# Designing a nanobody against a colicin D domain-containing protein

Target, a colicin D domain-containing protein from Enterobacterales: VIFVISDTKKNRETLTKFRDAIEEHLSDKDTVEKGTYRREKGSKVYFNPNTMNVVIIKSNGEFLSGWKINPDADNGRIYLETGEL

Starting nanobody (both chains are numbered sequentially): EVQLVESGGGLVEAGGSLRLSCVASGLDFDERAMAWFRQVPGQEREFVSHILPSGDKTYYADSVKGRFTISRDNAKNAMYLQMNELKPDDTAVYYCAARSGFGLRITRPENYGFWGQGTQVTVSS

The predicted pose of the binder on its target:
């Protein structure tokens, strides 16, 4: 699992592993730019169809959010079909 | 002020080896993916290698796979490039670069916000 969204404690090892996961997602050859994220104007949405992970990057290059798309949930299905988050 | 300082370049015969170093200051080094690029005058900067913040995963341009090894020592704020089996085509100025943000295409120079001054590597035949 590339993303474990549990940021209740901050330390350098946890942050480094978290950044590793983002970079690994973005470096994967199958990751593509797909869709839009309505809550953040100018952001980019990067989706990997093998892991089902998405990563949202702000226009200034900062990480915003990431999670695993659930194709069995309504919002996951809508994203896969239309690109809308 | 962020500074990236390369060293270890020089003149070497084909088949030889060099080890480049990049020492960083003014940034949280262990939070950043790092890369080596190289440039021949009149050409765009060429991707050489990329390393994740932890150092656990590395990526290489096809032209250097098996000959070059990137590594980092986060305790020393340093990144390295071990270059073996050097060829005349490896002659270039080598730059270390640090990510300032995230983006697709780790091979694109515009996706790195901090750069060193470069160190010349010259491989004679």
């Amino acid at each position: 699992v590339i993303f474990v969204i549990s940021d209740t404690k901050k330390n350098r090892e946890t942050l480094t592993k978290f950044r590793d996961a983002i970079e690994e997602h973005l470096s994967d050859k199958d990751t593509v730019e797909k869709g839009t994220y309505r809550r953040e104007k100018g952001s980019k949405v990067y989706f990997n169809p093998n892991t089902m992970n998405v990563v949202i990057i702000k226009s200034n290059g900062e990480f915003l959010s990431g999670w695993k798309i659930n194709p069995d949930a309504d919002n996951g299905r809508i994203y896969l079909e239309t690109g809308e988050l | 002020e962020v500074q990236l300082v390369e060293s270890g370049g020089g003149l070497v015969e084909a088949g030889g080896s060099l080890r480049l170093s990049c020492v960083a200051s003014g940034l949280d080094f262990d939070e950043r993916a790092m890369a080596w690029f190289r440039q021949v005058p009149g050409q765009e900067r060429e991707f050489v290698s990329h390393i994740l913040p932890s150092g656990d995963k590395t990526y290489y341009a096809d032209s250097v796979k098996g000959r070059f090894t990137i590594s980092r020592d986060n305790a020393k704020n340093a990144m390295y490039l071990q270059m073996n089996e050097l060829k005349p085509d490896d002659t270039a100025v080598y730059y270390c670069a640090a990510r300032s943000g995230f983006g697709l295409r780790i091979t694109r120079p515009e996706n790195y916000g901090f750069w060193g001054q470069g160190t010349q590597v010259t491989v004679s035949s």

None of these binders has been made or tested; all structures and binding effects are computed.

## Round 1: Lys57 to Tyr, Leu104 to His

How does the starting nanobody, the current lead, respond to aromatic rings in CDR2 and CDR3?

Prediction: Computed binding drops sharply, with no reliable pose. Lys57 forms a salt bridge with target Glu24, and Leu104 rests against target Leu26, Thr31 and Tyr46. Losing the charge or making the leucine site polar could be responsible.

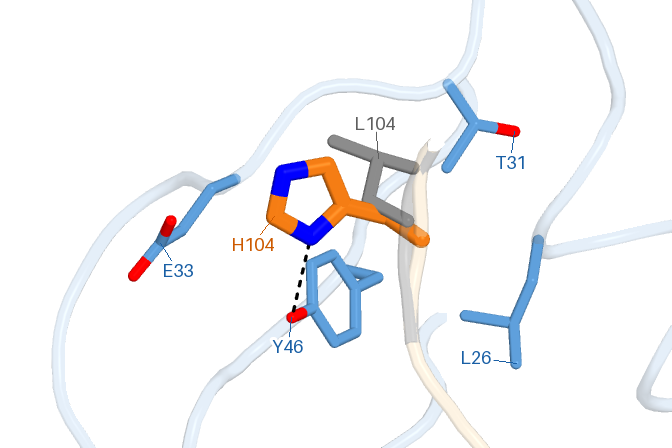
Leu104 to His near target Leu26, Thr31 and Tyr46, with the old side chain gray, the new one orange and the target blue. Only one of the repeated predictions is pictured each time, with dashes for its possible hydrogen bonds; the text counts only contacts that most of the models share.

## Round 2: Leu52 to Asn, Lys57 to Asn

What do two small amides do in CDR2?

Prediction: The variant scores far below the current lead and cannot be placed reliably. Asparagine probably replaces neither Leu52's packing against target Asp20 and Glu23 nor Lys57's attraction to target Glu24.

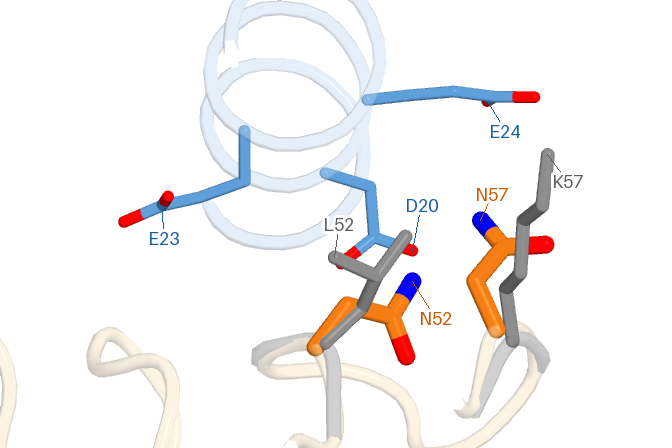
Leu52 to Asn and Lys57 to Asn, overlaid on the earlier pose near target Asp20, Glu23 and Glu24.

## Round 3: Pro53 to Tyr, Phe102 to Ile

What if CDR2 gains a ring and CDR3 loses one?

Prediction: Much weaker binding is expected, and the pose is uncertain. Pro53 lies against target Arg19 and Asp20. Phe102 covers target Ile22, Glu23, Leu26, Ile57 and Phe63 and makes a backbone hydrogen bond with Gly61. Branched isoleucine may fit this largely hydrophobic patch poorly, though either mutation could contribute.

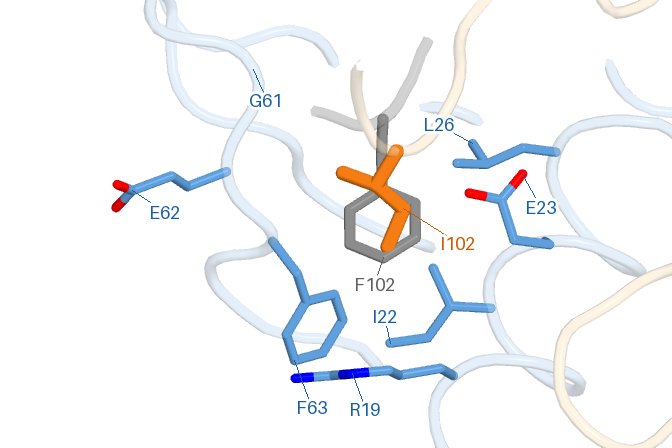
Phe102 to Ile near target Ile22, Leu26 and Phe63.

## Round 4: Leu52 to Ile, Phe102 to Arg

How does a leucine isomer fare alongside a new positive charge?

Prediction: The pair is expected to hurt badly, leaving no credible pose. Isoleucine keeps position 52 nonpolar, so the likelier cause is arginine bringing charge into the target's hydrophobic patch.

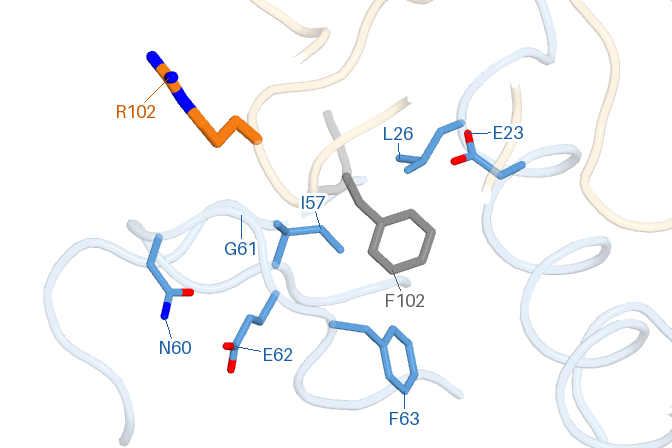
Phe102 to Arg, overlaid on the earlier pose near target Leu26, Ile57 and Phe63.

## Round 5: Phe102 to Met, Gly103 to Ser

What follows from a flexible hydrophobe with serine beside it?

Prediction: Computed binding is about unchanged, and the current lead stays. Met102 keeps target Ile22, Leu26, Ile57 and the Gly61 bond but loses Glu23 and Phe63. Ser103 only grazes the target. New packing by Leu52 on target Glu24 and Leu104 on target Val32 may compensate.

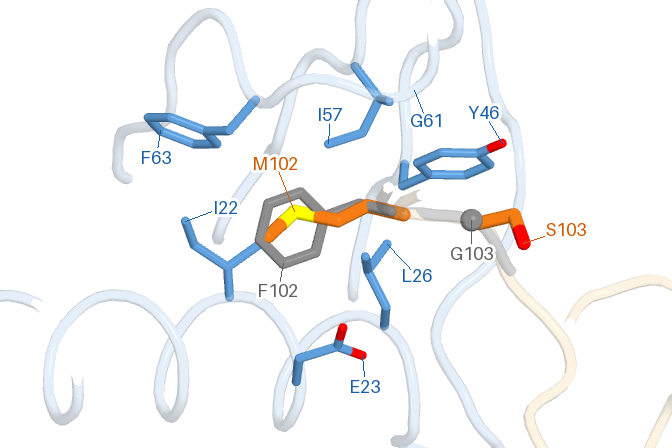
Phe102 to Met and Gly103 to Ser near target Ile22, Leu26, Tyr46 and Ile57.

## Round 6: Ala33 to Tyr, Ser54 to Tyr

What happens when two small residues become tyrosines?

Prediction: This design scores far lower, without a dependable pose. Ala33 in CDR1 sits against target Glu23, and Ser54 hydrogen-bonds to target Asp20 through backbone and side chain. Large rings may crowd these close contacts.

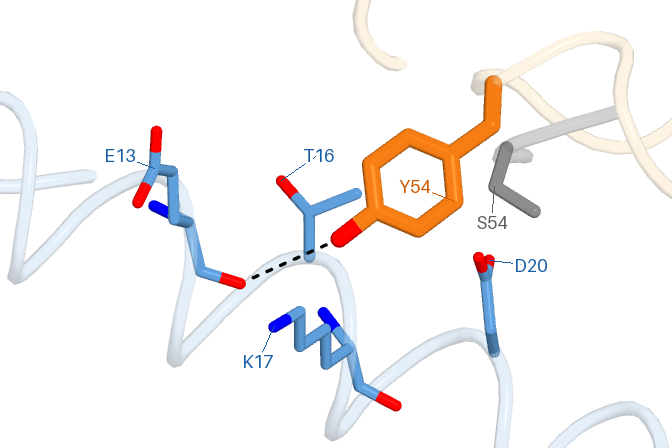
Ser54 to Tyr near target Thr16, Lys17 and Asp20.

## Round 7: Pro53 to His, Asp56 to Tyr

How do two polar rings in CDR2 compare?

Prediction: The variant scores level with the current lead, which is kept. His53 adds hydrogen bonds to target Asp20. Tyr56 removes a like charge near Asp20 but gives up the salt bridge with target Lys17, so gains and losses may cancel.

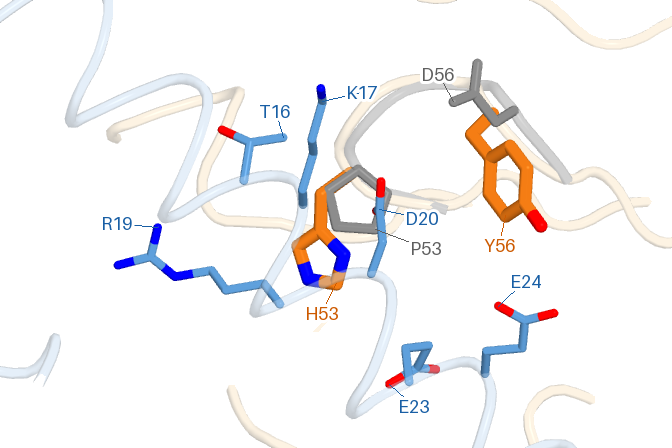
Pro53 to His and Asp56 to Tyr near target Lys17, Arg19 and Asp20.

## Round 8: Tyr59 to Leu, Phe102 to Gly

What does removing two rings do?

Prediction: Computed binding goes down steeply, and no trustworthy pose emerges. Tyr59 rests on target Ser27, but the greater loss is probably at 102, where glycine leaves nothing to fill the hydrophobic patch.

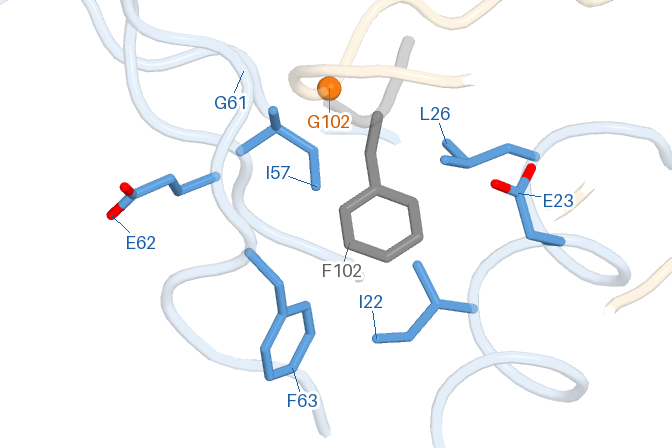
Phe102 to Gly, overlaid on the earlier pose near target Ile22, Leu26, Ile57 and Phe63.

## Round 9: Pro53 to Tyr, Phe102 to Tyr

What if both positions carry tyrosine?

Prediction: The nanobody is predicted to bind more weakly. Tyr102 keeps all of phenylalanine's contacts. Tyr53 reaches target Glu23 and bonds to Asp20 through its backbone, but Ala33 loses Glu23, perhaps displaced by the larger ring.

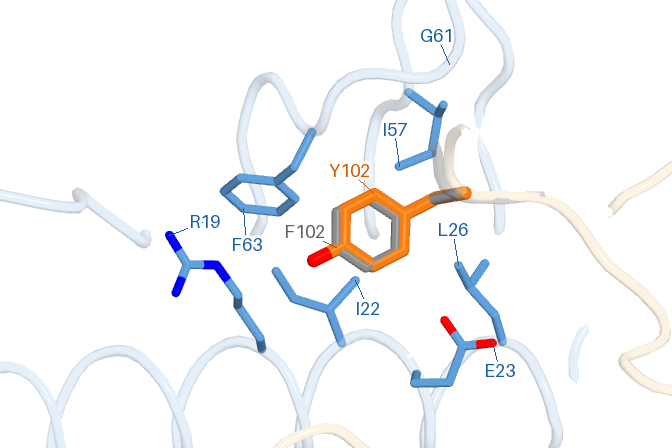
Phe102 to Tyr near target Ile22, Leu26, Ile57 and Phe63.

## Round 10: Phe102 to Tyr

What does this mutation do alone?

Prediction: Computed binding goes up, and this becomes the current lead. The ring keeps the same partners and the Gly61 bond, so the contacts do not explain the gain. The comparison does point to Tyr53 as the liability in round 9.

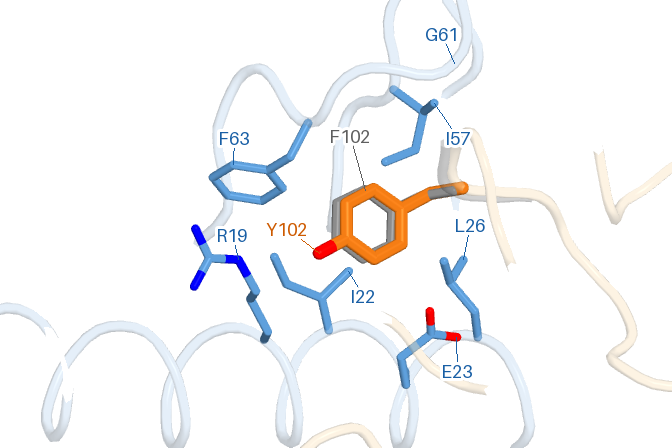
Phe102 to Tyr near target Ile22, Glu23, Leu26 and Phe63.

## Round 11: Tyr59 to Arg

How does arginine compare with tyrosine beside target Ser27?

Prediction: It is expected to hurt. Tyr59 both hydrogen-bonds to Ser27 and packs against it. Arg59 keeps only the bond, suggesting that the ring's packing is useful in this design.

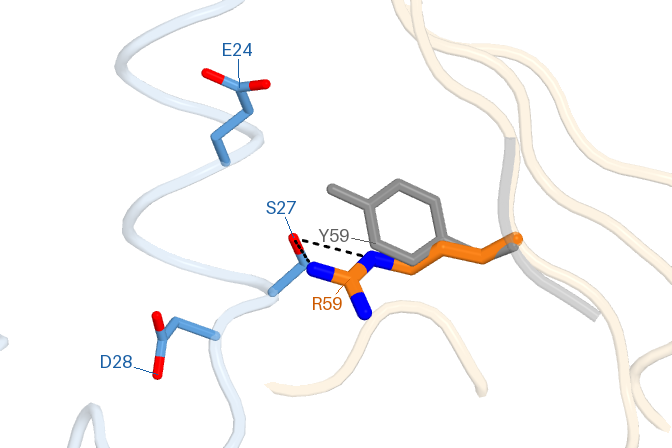
Tyr59 to Arg near target Glu24, Ser27 and Asp28.

## Round 12: Tyr102 to Arg

What is the effect of arginine at 102 by itself?

Prediction: Far weaker binding is predicted, with no settled pose. This single mutation supports the reading of round 4: target Ile22, Leu26, Ile57 and Phe63 appear to suit a largely nonpolar partner.

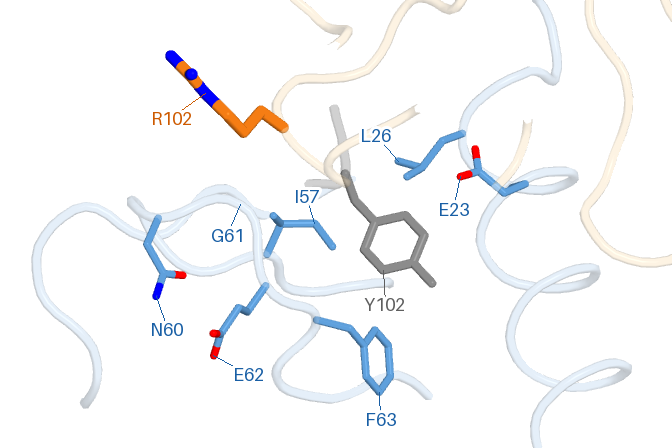
Tyr102 to Arg, overlaid on the earlier pose near target Leu26, Ile57 and Phe63.

## Round 13: Pro53 to Ala, Tyr59 to Arg

How does Arg59 fare with alanine at 53?

Prediction: The pair scores below the current lead. Ala53 trades proline's packing on target Arg19 and Asp20 for a backbone hydrogen bond to Asp20, while Arg59 touches target Ser27 without bonding. His50 engages target Glu23 as Tyr102 lets go. Arg59 may account for the decline, as in round 11.

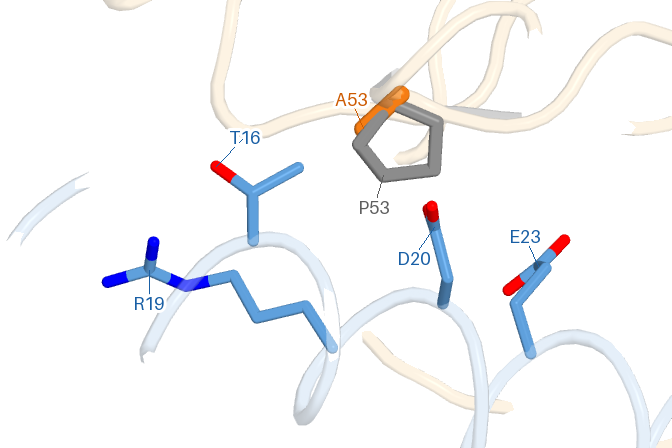
Pro53 to Ala near target Arg19, Asp20 and Glu23.

## Round 14: Glu31 to Gln, Lys57 to Gln

What if two charges become neutral amides?

Prediction: Computed binding falls a long way, and the pose is unreliable. Glutamine cannot reproduce Glu31's salt bridge with target Arg19. Lys57 now only packs against target Glu24, but its charge may still matter.

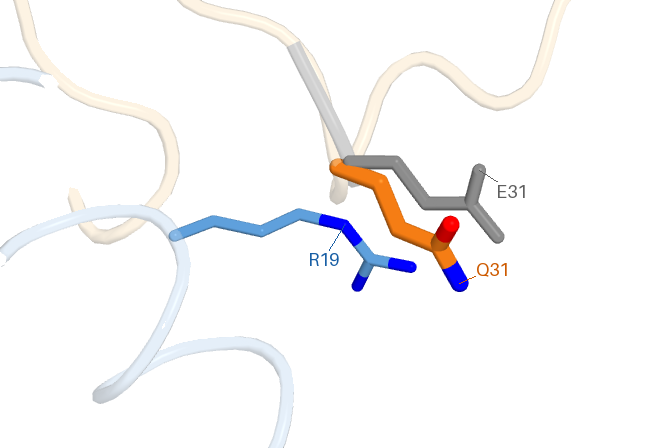
Glu31 to Gln, overlaid on the earlier pose near target Arg19.

## Round 15: Leu52 to Phe, Tyr59 to Arg

What comes of pairing Arg59 with a larger hydrophobe at 52?

Prediction: Weaker binding is expected. Phe52 meets the same target residues as leucine, Asp20, Glu23 and Glu24, and Arg59 loses the packing on target Ser27. His50 again takes over Glu23 from Tyr102, apparently without making up the loss.

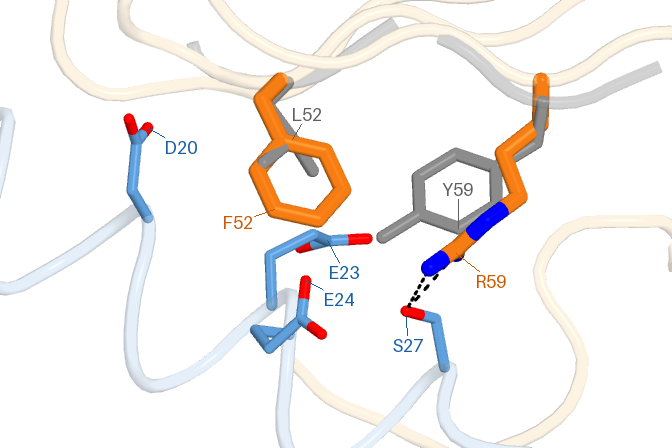
Leu52 to Phe and Tyr59 to Arg near target Asp20, Glu23, Glu24 and Ser27.

## Round 16: Tyr102 to Leu, Gly103 to Asp

How do leucine and aspartate perform in CDR3?

Prediction: They score below the current lead. Leu102 retains tyrosine's partners, and Asp103 merely brushes target Leu26 and Tyr46. Leucine may fill the patch less fully, or aspartate may suit this acidic face poorly.

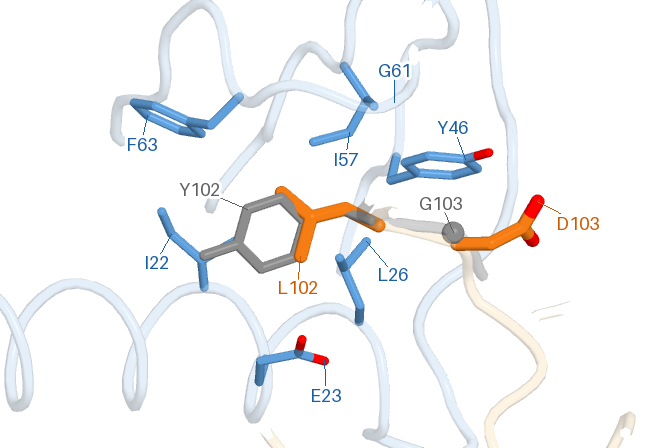
Tyr102 to Leu and Gly103 to Asp near target Leu26, Tyr46, Ile57 and Phe63.

## Round 17: His50 to Tyr, Asp56 to Thr

What do two hydroxyl side chains bring to CDR2?

Prediction: Computed binding goes down. Tyr50 gains a hydrogen bond to target Glu23, and Thr56 removes the like charge near target Asp20. Lys57, however, loses contact with target Glu24, which may outweigh both.

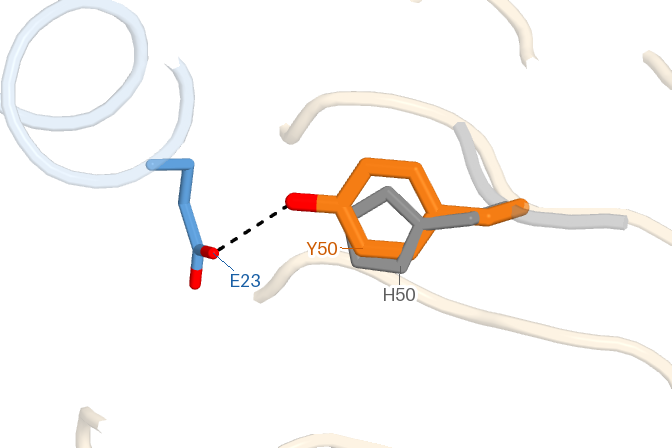
His50 to Tyr near target Glu23.

## Round 18: Pro53 to Ala, Gly103 to Arg

How does Ala53 combine with arginine in CDR3?

Prediction: The variant is predicted to bind more tightly and becomes the current lead. Alanine, unlike proline, has a backbone NH, and it hydrogen-bonds to target Asp20. Arg103 only skims target Leu26, Asn60 and Gly61, though its charge may complement the acidic surface. Neither mutation is tested alone.

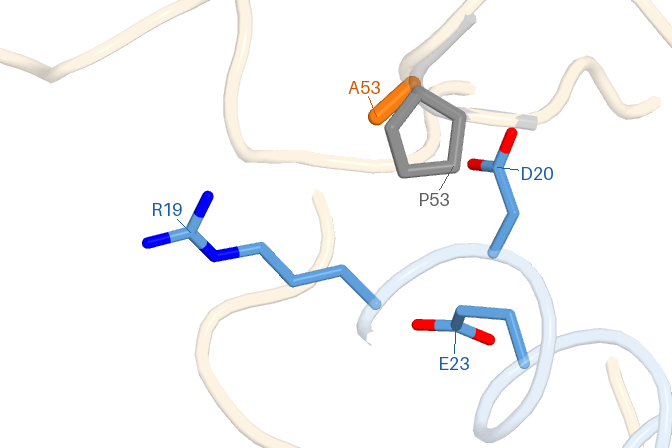
Pro53 to Ala near target Arg19 and Asp20.

## Round 19: Asp28 to Thr, Tyr59 to Arg

What happens when CDR1 loses an acid and position 59 gains a charge?

Prediction: The pair is expected to help, and both mutations are kept. Neither Asp28 nor Thr28 makes steady target contact, and Arg59 nearly leaves target Ser27. His50 and Leu52 engage target Glu23 as Tyr102 releases it. Similar His50 shifts accompany earlier declines, so contacts explain little. Added net positive charge may help, but Arg59 hurts alone in round 11 and cannot simply take the credit.

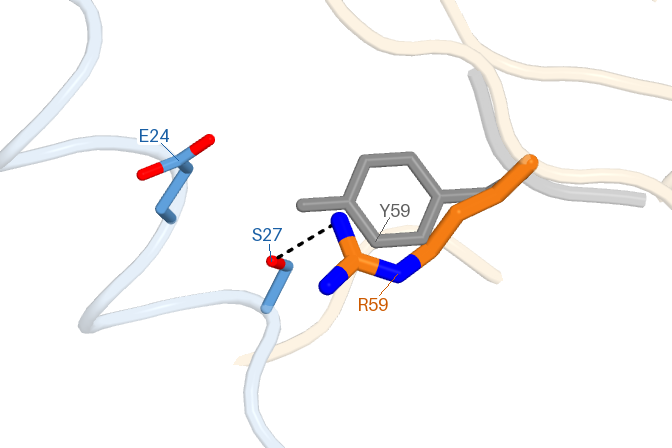
Tyr59 to Arg near target Glu24 and Ser27.

## What the predictions favor

The best design carries Asp28 to Thr, Pro53 to Ala, Tyr59 to Arg, Phe102 to Tyr and Gly103 to Arg. It scores far above the start, with a confidently modelled interface.

Final nanobody: EVQLVESGGGLVEAGGSLRLSCVASGLTFDERAMAWFRQVPGQEREFVSHILASGDKTRYADSVKGRFTISRDNAKNAMYLQMNELKPDDTAVYYCAARSGYRLRITRPENYGFWGQGTQVTVSS

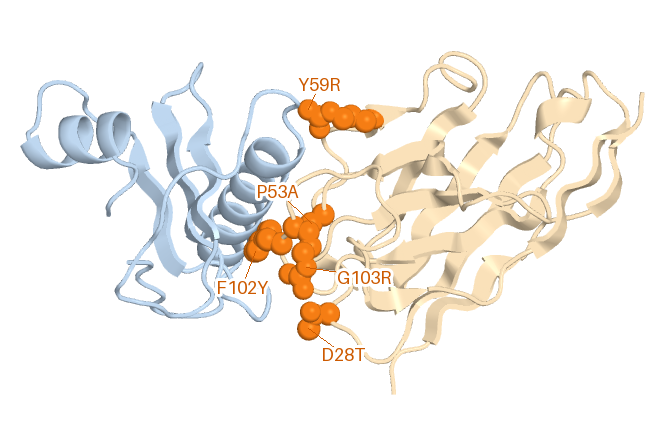
The final complex, with the target pale blue, the nanobody pale orange and the mutated side chains as orange spheres.

The predictions favor a large, mostly nonpolar side chain at binder position 102, best of all tyrosine, covering target Ile22, Leu26, Ile57 and Phe63 while its backbone bonds to Gly61. Nearby, binder Leu104 packs on target Leu26, Thr31 and Tyr46, Arg105 bonds to the target backbone, and Ile106 rests on target Ser27.

Along the target helix, they favor matching charges and compact residues. Binder Glu31 pairs with target Arg19, Arg99 and His50 meet target Glu23, and Ser54 bonds to target Asp20, with Ala33 and Leu52 packed alongside. The preference at 59 depends on the accompanying mutations.

They argue against arginine at 102 and tyrosine at 53. Stripping away the side chain at 102, enlarging Ala33 or Ser54, neutralizing Glu31 or Lys57, and making Leu52 or Leu104 polar also look risky, although those changes appear only in pairs.